User: The target is an ASCH domain-containing protein from a Chitinophagaceae bacterium.

Its sequence: MDGINIFMPGQRWQYDTRDGEEQSTLTVLTIDELEDDAIIHIRVDGLIIPGTRSLEHLPFSADALMASVTEFDKHLDQIPAFTEGYTAWKQAFDSGKGGYWKQPVKTVIAFIAARLQTQQSQSGV

The starting 63-residue minibinder: SIEELKRKYKIRVFLVLRIEPAPNGGEEYIIDILTILEDKNGEKKEIPTFIRVPKEDVKLYFN

The two are predicted to dock like this:
């Protein structure tokens, strides 16, 4: 029963969030199956990042996403648009150069937010 | 930890892909914050990540 994956496109989940983002949710967009794993593509909404409130496409391993979610919320009738980010990722992945996150969702979001903050500071005042 | 991720992963390019009308009026920049990671075998992998940033906030990232 290796590689059992409970995620399906359209699912919205609560997850272990950063402090202050307790209302943030993630939504499963699509899934790419691997031999021993699955890559779960998600959208995250309700974020507090300067200039943006959502990340429209992030690729996660099934294990990392499982470690992050806390409670199933609902199945959405319509999946949010994600084609542009997914297509860019898919092109890189199909050429052997694409990656995906194996860290918890909270950790990845904090990394992205911190990197964005560092870029702002390094631009010179 | 974030420090471990910063060591292993680099956001290499903040590339402006395009500018679109924002839902509230004004304009939004579509930016790829491309992340480069090395897997355990030493191979470099890419994770494209697109964000939408209002025009008035874009200088926070490209000063």
């Amino acid at each position: 029963m290796d590689g059992i994956n409970i995620f399906m496109p359209g699912q919205r989940w609560q997850y272990d969030t950063r402090d202050g983002e307790e209302q943030s949710t993630l939504t499963v967009l699509t899934i790419d199956e691997l031999e021993d794993d699955a890559i779960i593509h998600i959208r995250v909404d309700g974020l507090i990042i300067p200039g943006t409130r959502s990340l429209e496409h992030l690729p996660f391993s099934a294990d990392a996403l499982m470690a992050s979610v806390t409670e199933f919320d609902k199945h959405l009738d319509q999946i949010p648009a994600f084609t542009e980010g997914y297509t860019a990722w898919k092109q890189a992945f199909d050429s052997g150069k694409g990656g995906y996150w194996k860290q918890p969702v909270k950790t990845v979001i904090a990394f992205i937010a911190a990197r964005l903050q560092t870029q702002q500071s390094q631009s010179g005042v | 930890s974030i420090e471990e991720l910063k060591r292993k992963y680099k956001i290499r390019v903040f590339l402006v892909l395009r500018i679109e009308p924002a839902p509230n009026g004004g304009e939004e920049y579509i930016i790829d914050i491309l992340t480069i990671l090395e897997d355990k075998n030493g191979e470099k992998k890419e994770i494209p990540t697109f964000i939408r940033v209002p025009k008035e906030d874009v200088k926070l990232y490209f000063n």

Where does the binder sit?

Model: It covers target helices bearing E84, W89, F111 and L116, and loops around P50 and W101. All structures and binding changes here come from computer prediction, not laboratory measurement.

User: What do the binder replacements E43D and F50L do?

Model: Both lie in strand 3, where E43 has no stable contact and F50 rests against target E84, G85 and A88. Predicted affinity is essentially unchanged, so the start remains the running best. D43 is also unengaged, the smaller L50 loses A88, and binder N63 leaves target S123.

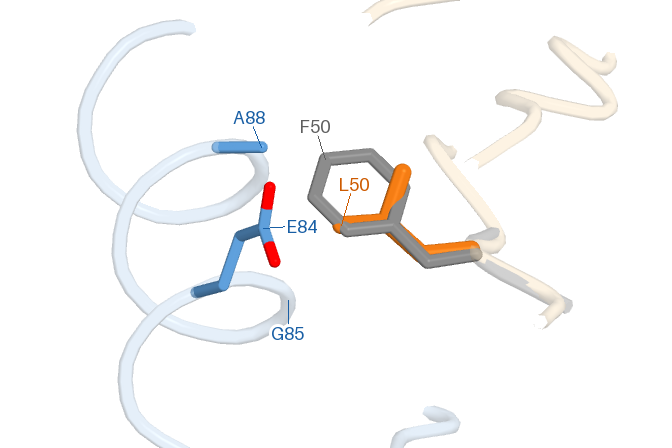
F50L beside target E84, G85 and A88, with the old side chain gray, the new one orange and target residues blue. In every panel, a dashed line is a polar contact in that particular model; the text follows the consensus of the predictions, so the two can differ.

User: And E46I with P48I?

Model: In strand 3, E46 forms backbone hydrogen bonds with target K97 and G99, while P48 nestles against A88 and W89. This mutant comes out behind in the prediction. It has no reliable placement; perhaps proline's rigid ring helps align the neighboring backbone.

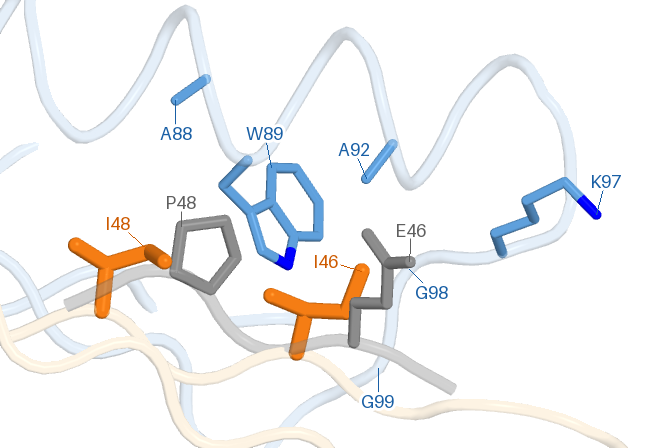
E46I and P48I overlaid on the earlier pose, near target A88, W89, K97 and G99.

User: What about E46W with V53H?

Model: E46 pairs with the target's K97 and G99 backbone, and V53, further along strand 3, grazes G51. Predicted affinity falls. The pose is uncertain, leaving the cause unclear.

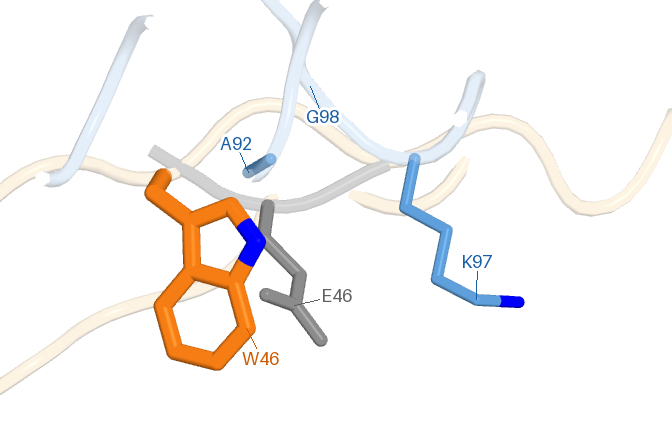
E46W overlaid on the earlier pose, near target A92, K97 and G98.

User: How does F14K fare?

Model: F14, in strand 1, leans on target L116 and Q119. The replacement is predicted to weaken binding. No dependable pose emerges, though this design may rely on the ring's packing.

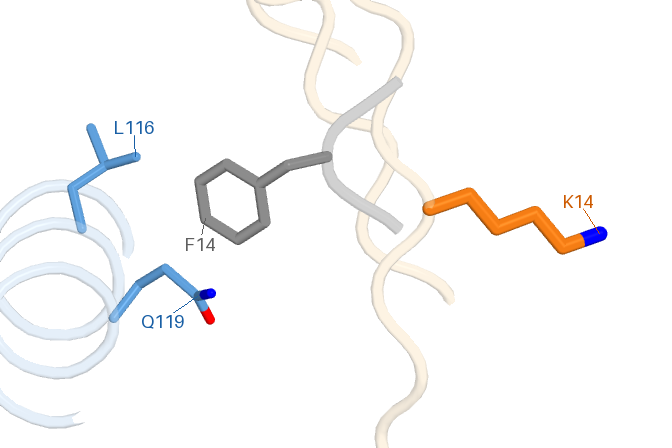
F14K overlaid on the earlier pose, near target L116 and Q119.

User: And K6Y with K45N?

Model: K6, in helix 1, touches target F111. K45, in strand 3, hydrogen-bonds to the target's G96 backbone and contacts K97 and G98. The mutant comes out ahead in the prediction and becomes the running best. Y6 only brushes target R115, and N45 skims K97 through Y100. Binder L60 gains a backbone hydrogen bond to target S123 and binder Y61 meets target Q119, while some packing near the binder's N-terminus disappears. The gain may reflect this resettling, and neither replacement alone can be credited.

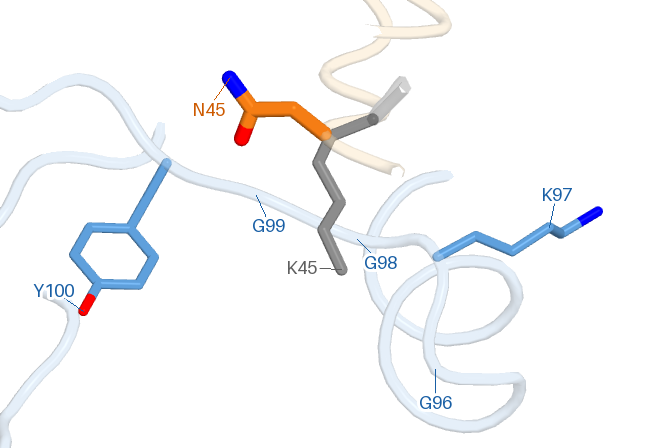
K45N beside target G96 through Y100.

User: What happens with R18T and L34F?

Model: R18, in strand 1, forms a salt bridge with target E84, and L34, in strand 2, touches F111. Predicted affinity falls sharply. The placement is unreliable, but a lost charge pair or crowding by the new ring could contribute.

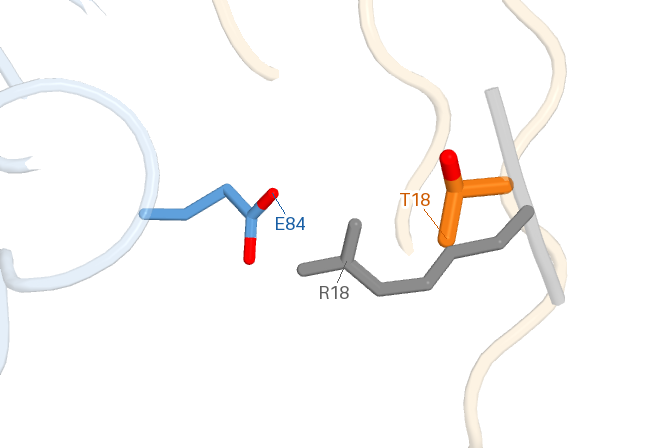
R18T overlaid on the earlier pose, near target E84.

User: And I33L with E46G?

Model: I33, in strand 2, contacts target L116 and makes a backbone hydrogen bond to R115. E46 keeps its backbone pairing and touches target A92 and K97. The mutant comes out far behind in the prediction, with no trustworthy pose. Glycine's flexibility may loosen the paired strand.

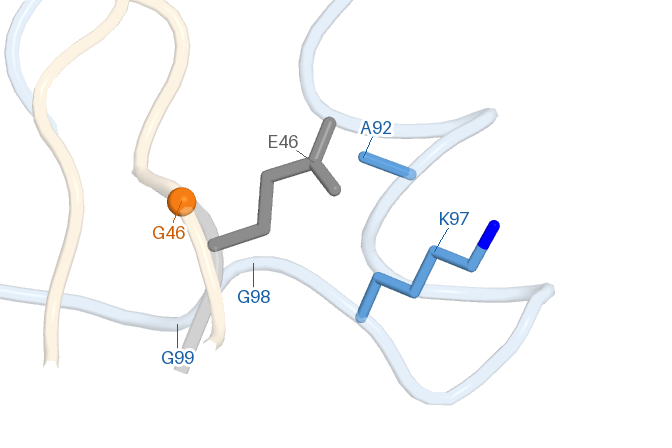
E46G beside target A92, K97 and G99.

User: What about F50M with F62W?

Model: F50 lies against target E84, G85 and A88, while F62, in the binder's tail, grazes S123. The pair is predicted to weaken binding greatly. Without a dependable pose, the contacts offer no explanation.

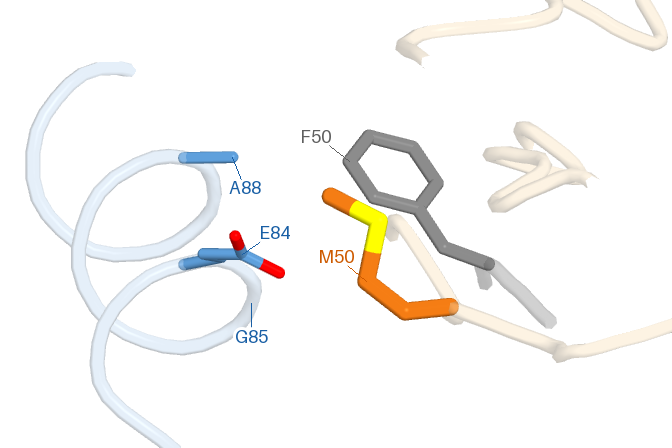
F50M beside target E84, G85 and A88.

User: And F50L by itself?

Model: This removes the same ring from target E84, G85 and A88. Predicted affinity falls, and the placement is uncertain. Since leucine is tolerated alongside E43D in the starting design, its effect seems to depend on the surrounding sequence.

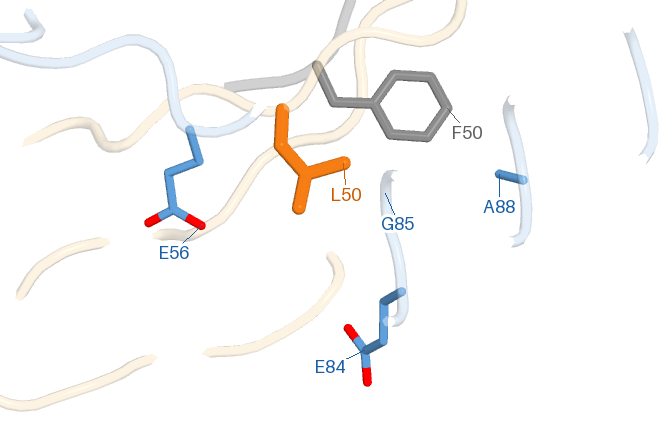
F50L beside target E56, E84, G85 and A88.

User: How do I33M and E46H fare?

Model: I33 engages target R115 and L116, and E46 pairs with K97 and G99. Predicted affinity falls steeply, with no reliable pose. Each mutant lacking E46 does worse, suggesting that glutamate matters beyond its backbone, though none isolates it.

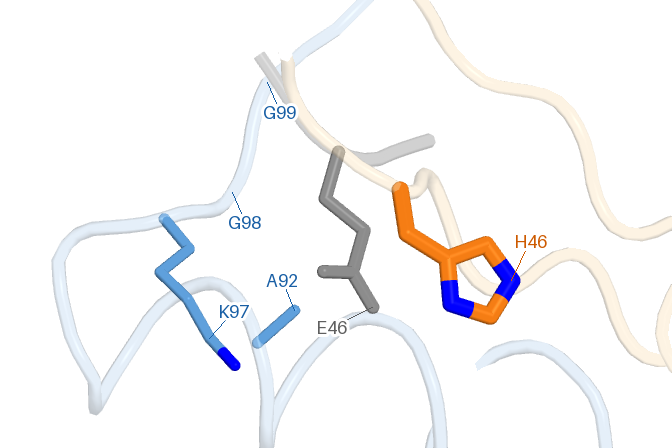
E46H overlaid on the earlier pose, near target A92, K97 and G99.

User: And K59R with L60Y?

Model: In helix 2, K59 skims target S123 and V125, while L60 touches P50 and makes a backbone hydrogen bond to S123. The mutant comes out behind in the prediction. Its pose is unresolved; tyrosine may be too bulky beside target P50.

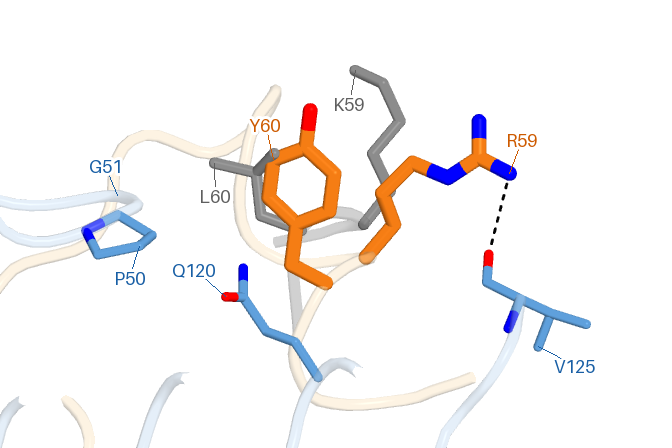
K59R and L60Y near target P50, G51, Q120 and V125.

User: What does F14V do?

Model: F14 still rests on target L116 and Q119. The replacement is predicted to weaken binding. The placement is doubtful, but valine may be too short to supply packing that this version of the binder uses.

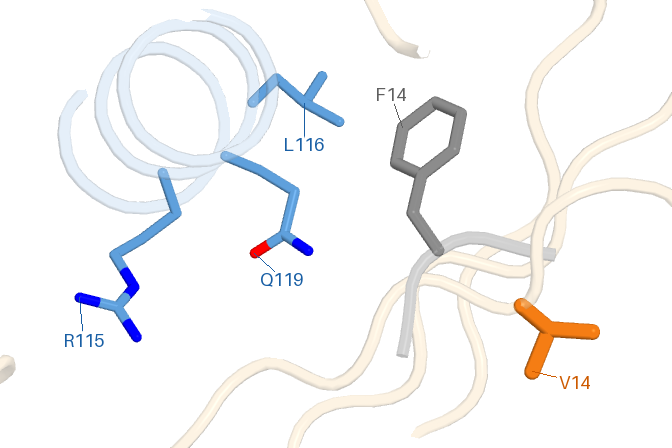
F14V beside target R115, L116 and Q119.

User: And I11D with Y61F?

Model: I11, in strand 1, currently has no stable contact. Y61, in helix 2, touches target P50, L116 and Q119, with hydrogen bonds to P50's backbone and Q119. Predicted affinity falls, and no clear pose emerges. Losing tyrosine's hydroxyl or putting a charge at a hydrophobic position could be responsible.

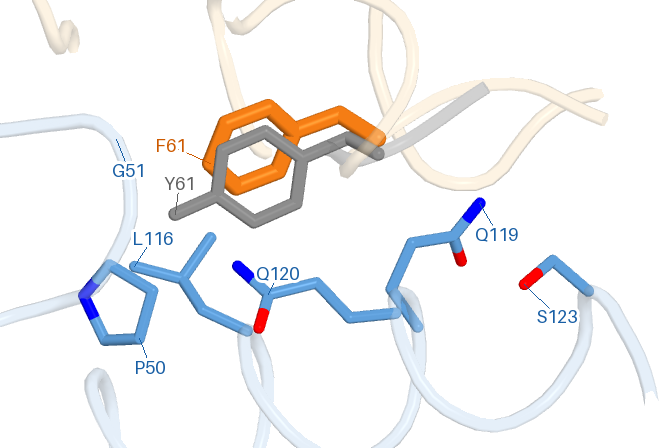
Y61F beside target P50, L116 and Q119.

User: What about F14K and F50L together?

Model: F14 contacts target L116 and Q119, and F50 contacts E84, G85 and A88. This mutant comes out far ahead in the prediction and becomes the running best. K14 has no stable contact, and L50 keeps E84 and G85. Binder I2, L5 and I11 gain packing against target A110, W101 and F111, respectively, while some contacts with target P50 and G51 disappear. Each replacement does worse singly, though F14K alone is judged only in the starting design. Removing both rings may let the binder settle differently.

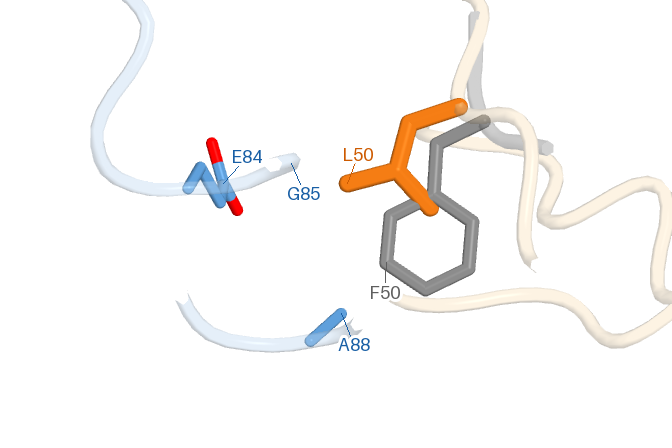
F50L beside target E84, G85 and A88.

User: And E20K?

Model: E20, in strand 1, holds a negative charge near target E84. The replacement is predicted to strengthen binding greatly and joins the running best. K20 forms a salt bridge with E84, so repulsion likely becomes attraction. Among other shifts, binder T49 gains a hydrogen bond to the target's H57 backbone, while binder Y61 loses one to target Q120.

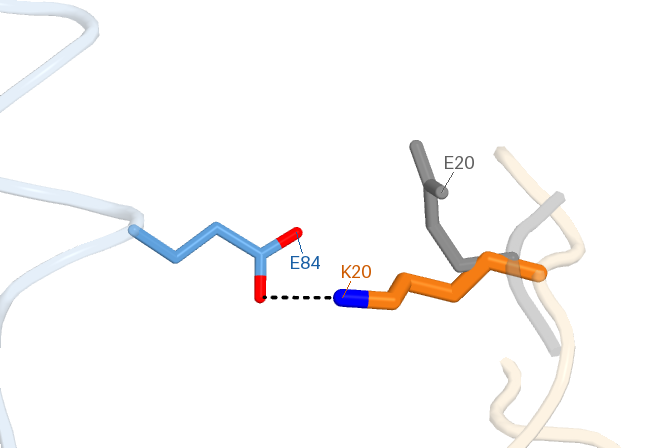
E20K beside target E84.

User: How about I51L with R52M?

Model: In strand 3, I51 touches target T52 and L116, and R52 forms salt bridges with E56 and E84. Predicted affinity falls. L51 keeps the same partners, whereas neutral M52 still touches E56 but loses both bridges, which is the likelier cause.

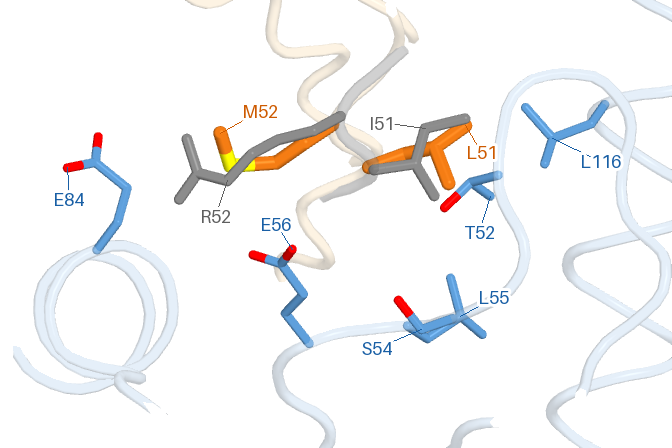
I51L and R52M near target T52, E56, E84 and L116.

User: And L50G?

Model: L50 sits against target E56 and E84. The mutant comes out far behind in the prediction. G50 merely grazes E56, so losing the side chain probably leaves a gap and makes the strand more flexible.

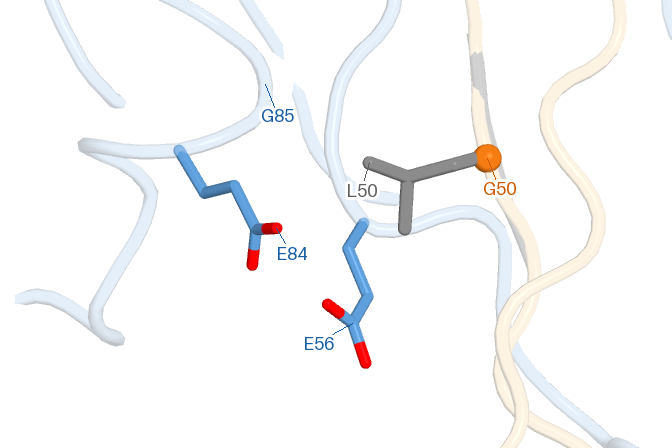
L50G beside target E56, E84 and G85.

User: Which design is best overall?

Model: The one carrying K6Y, F14K, E20K, K45N and F50L. It comes out far ahead of the start in the prediction, with a confidently modelled interface.

Its sequence: SIEELYRKYKIRVKLVLRIKPAPNGGEEYIIDILTILEDKNGEKNEIPTLIRVPKEDVKLYFN

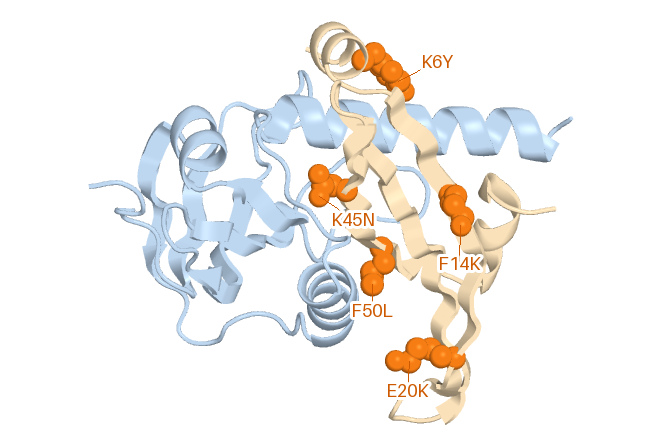
The final complex, with the target pale blue, the binder pale orange and side chains that differ from the start as orange spheres.

User: What does this target want from a binder?

Model: The predictions favor positive side chains facing its acidic patch: binder R18, K20 and R52 at target E84, with R52 also reaching E56. Only K20's benefit is isolated.

They also favor keeping binder E46 paired with the target's K97 and G99 backbone, P48 against target W89, and a hydrophobic side chain at position 50, with leucine doing best when paired with K14. In the final model, binder L5, Y6, I11, T35 and I47 cover the target's W101 and F111 patch, while binder I33, L60 and Y61 supply nonpolar packing around target L116 and P50.

The predictions argue against a negative charge near target E84, glycine in strand 3, and giving up the salt bridges. They also favor judging binder positions 14 and 50 together, since replacements that lose separately can come out ahead in combination.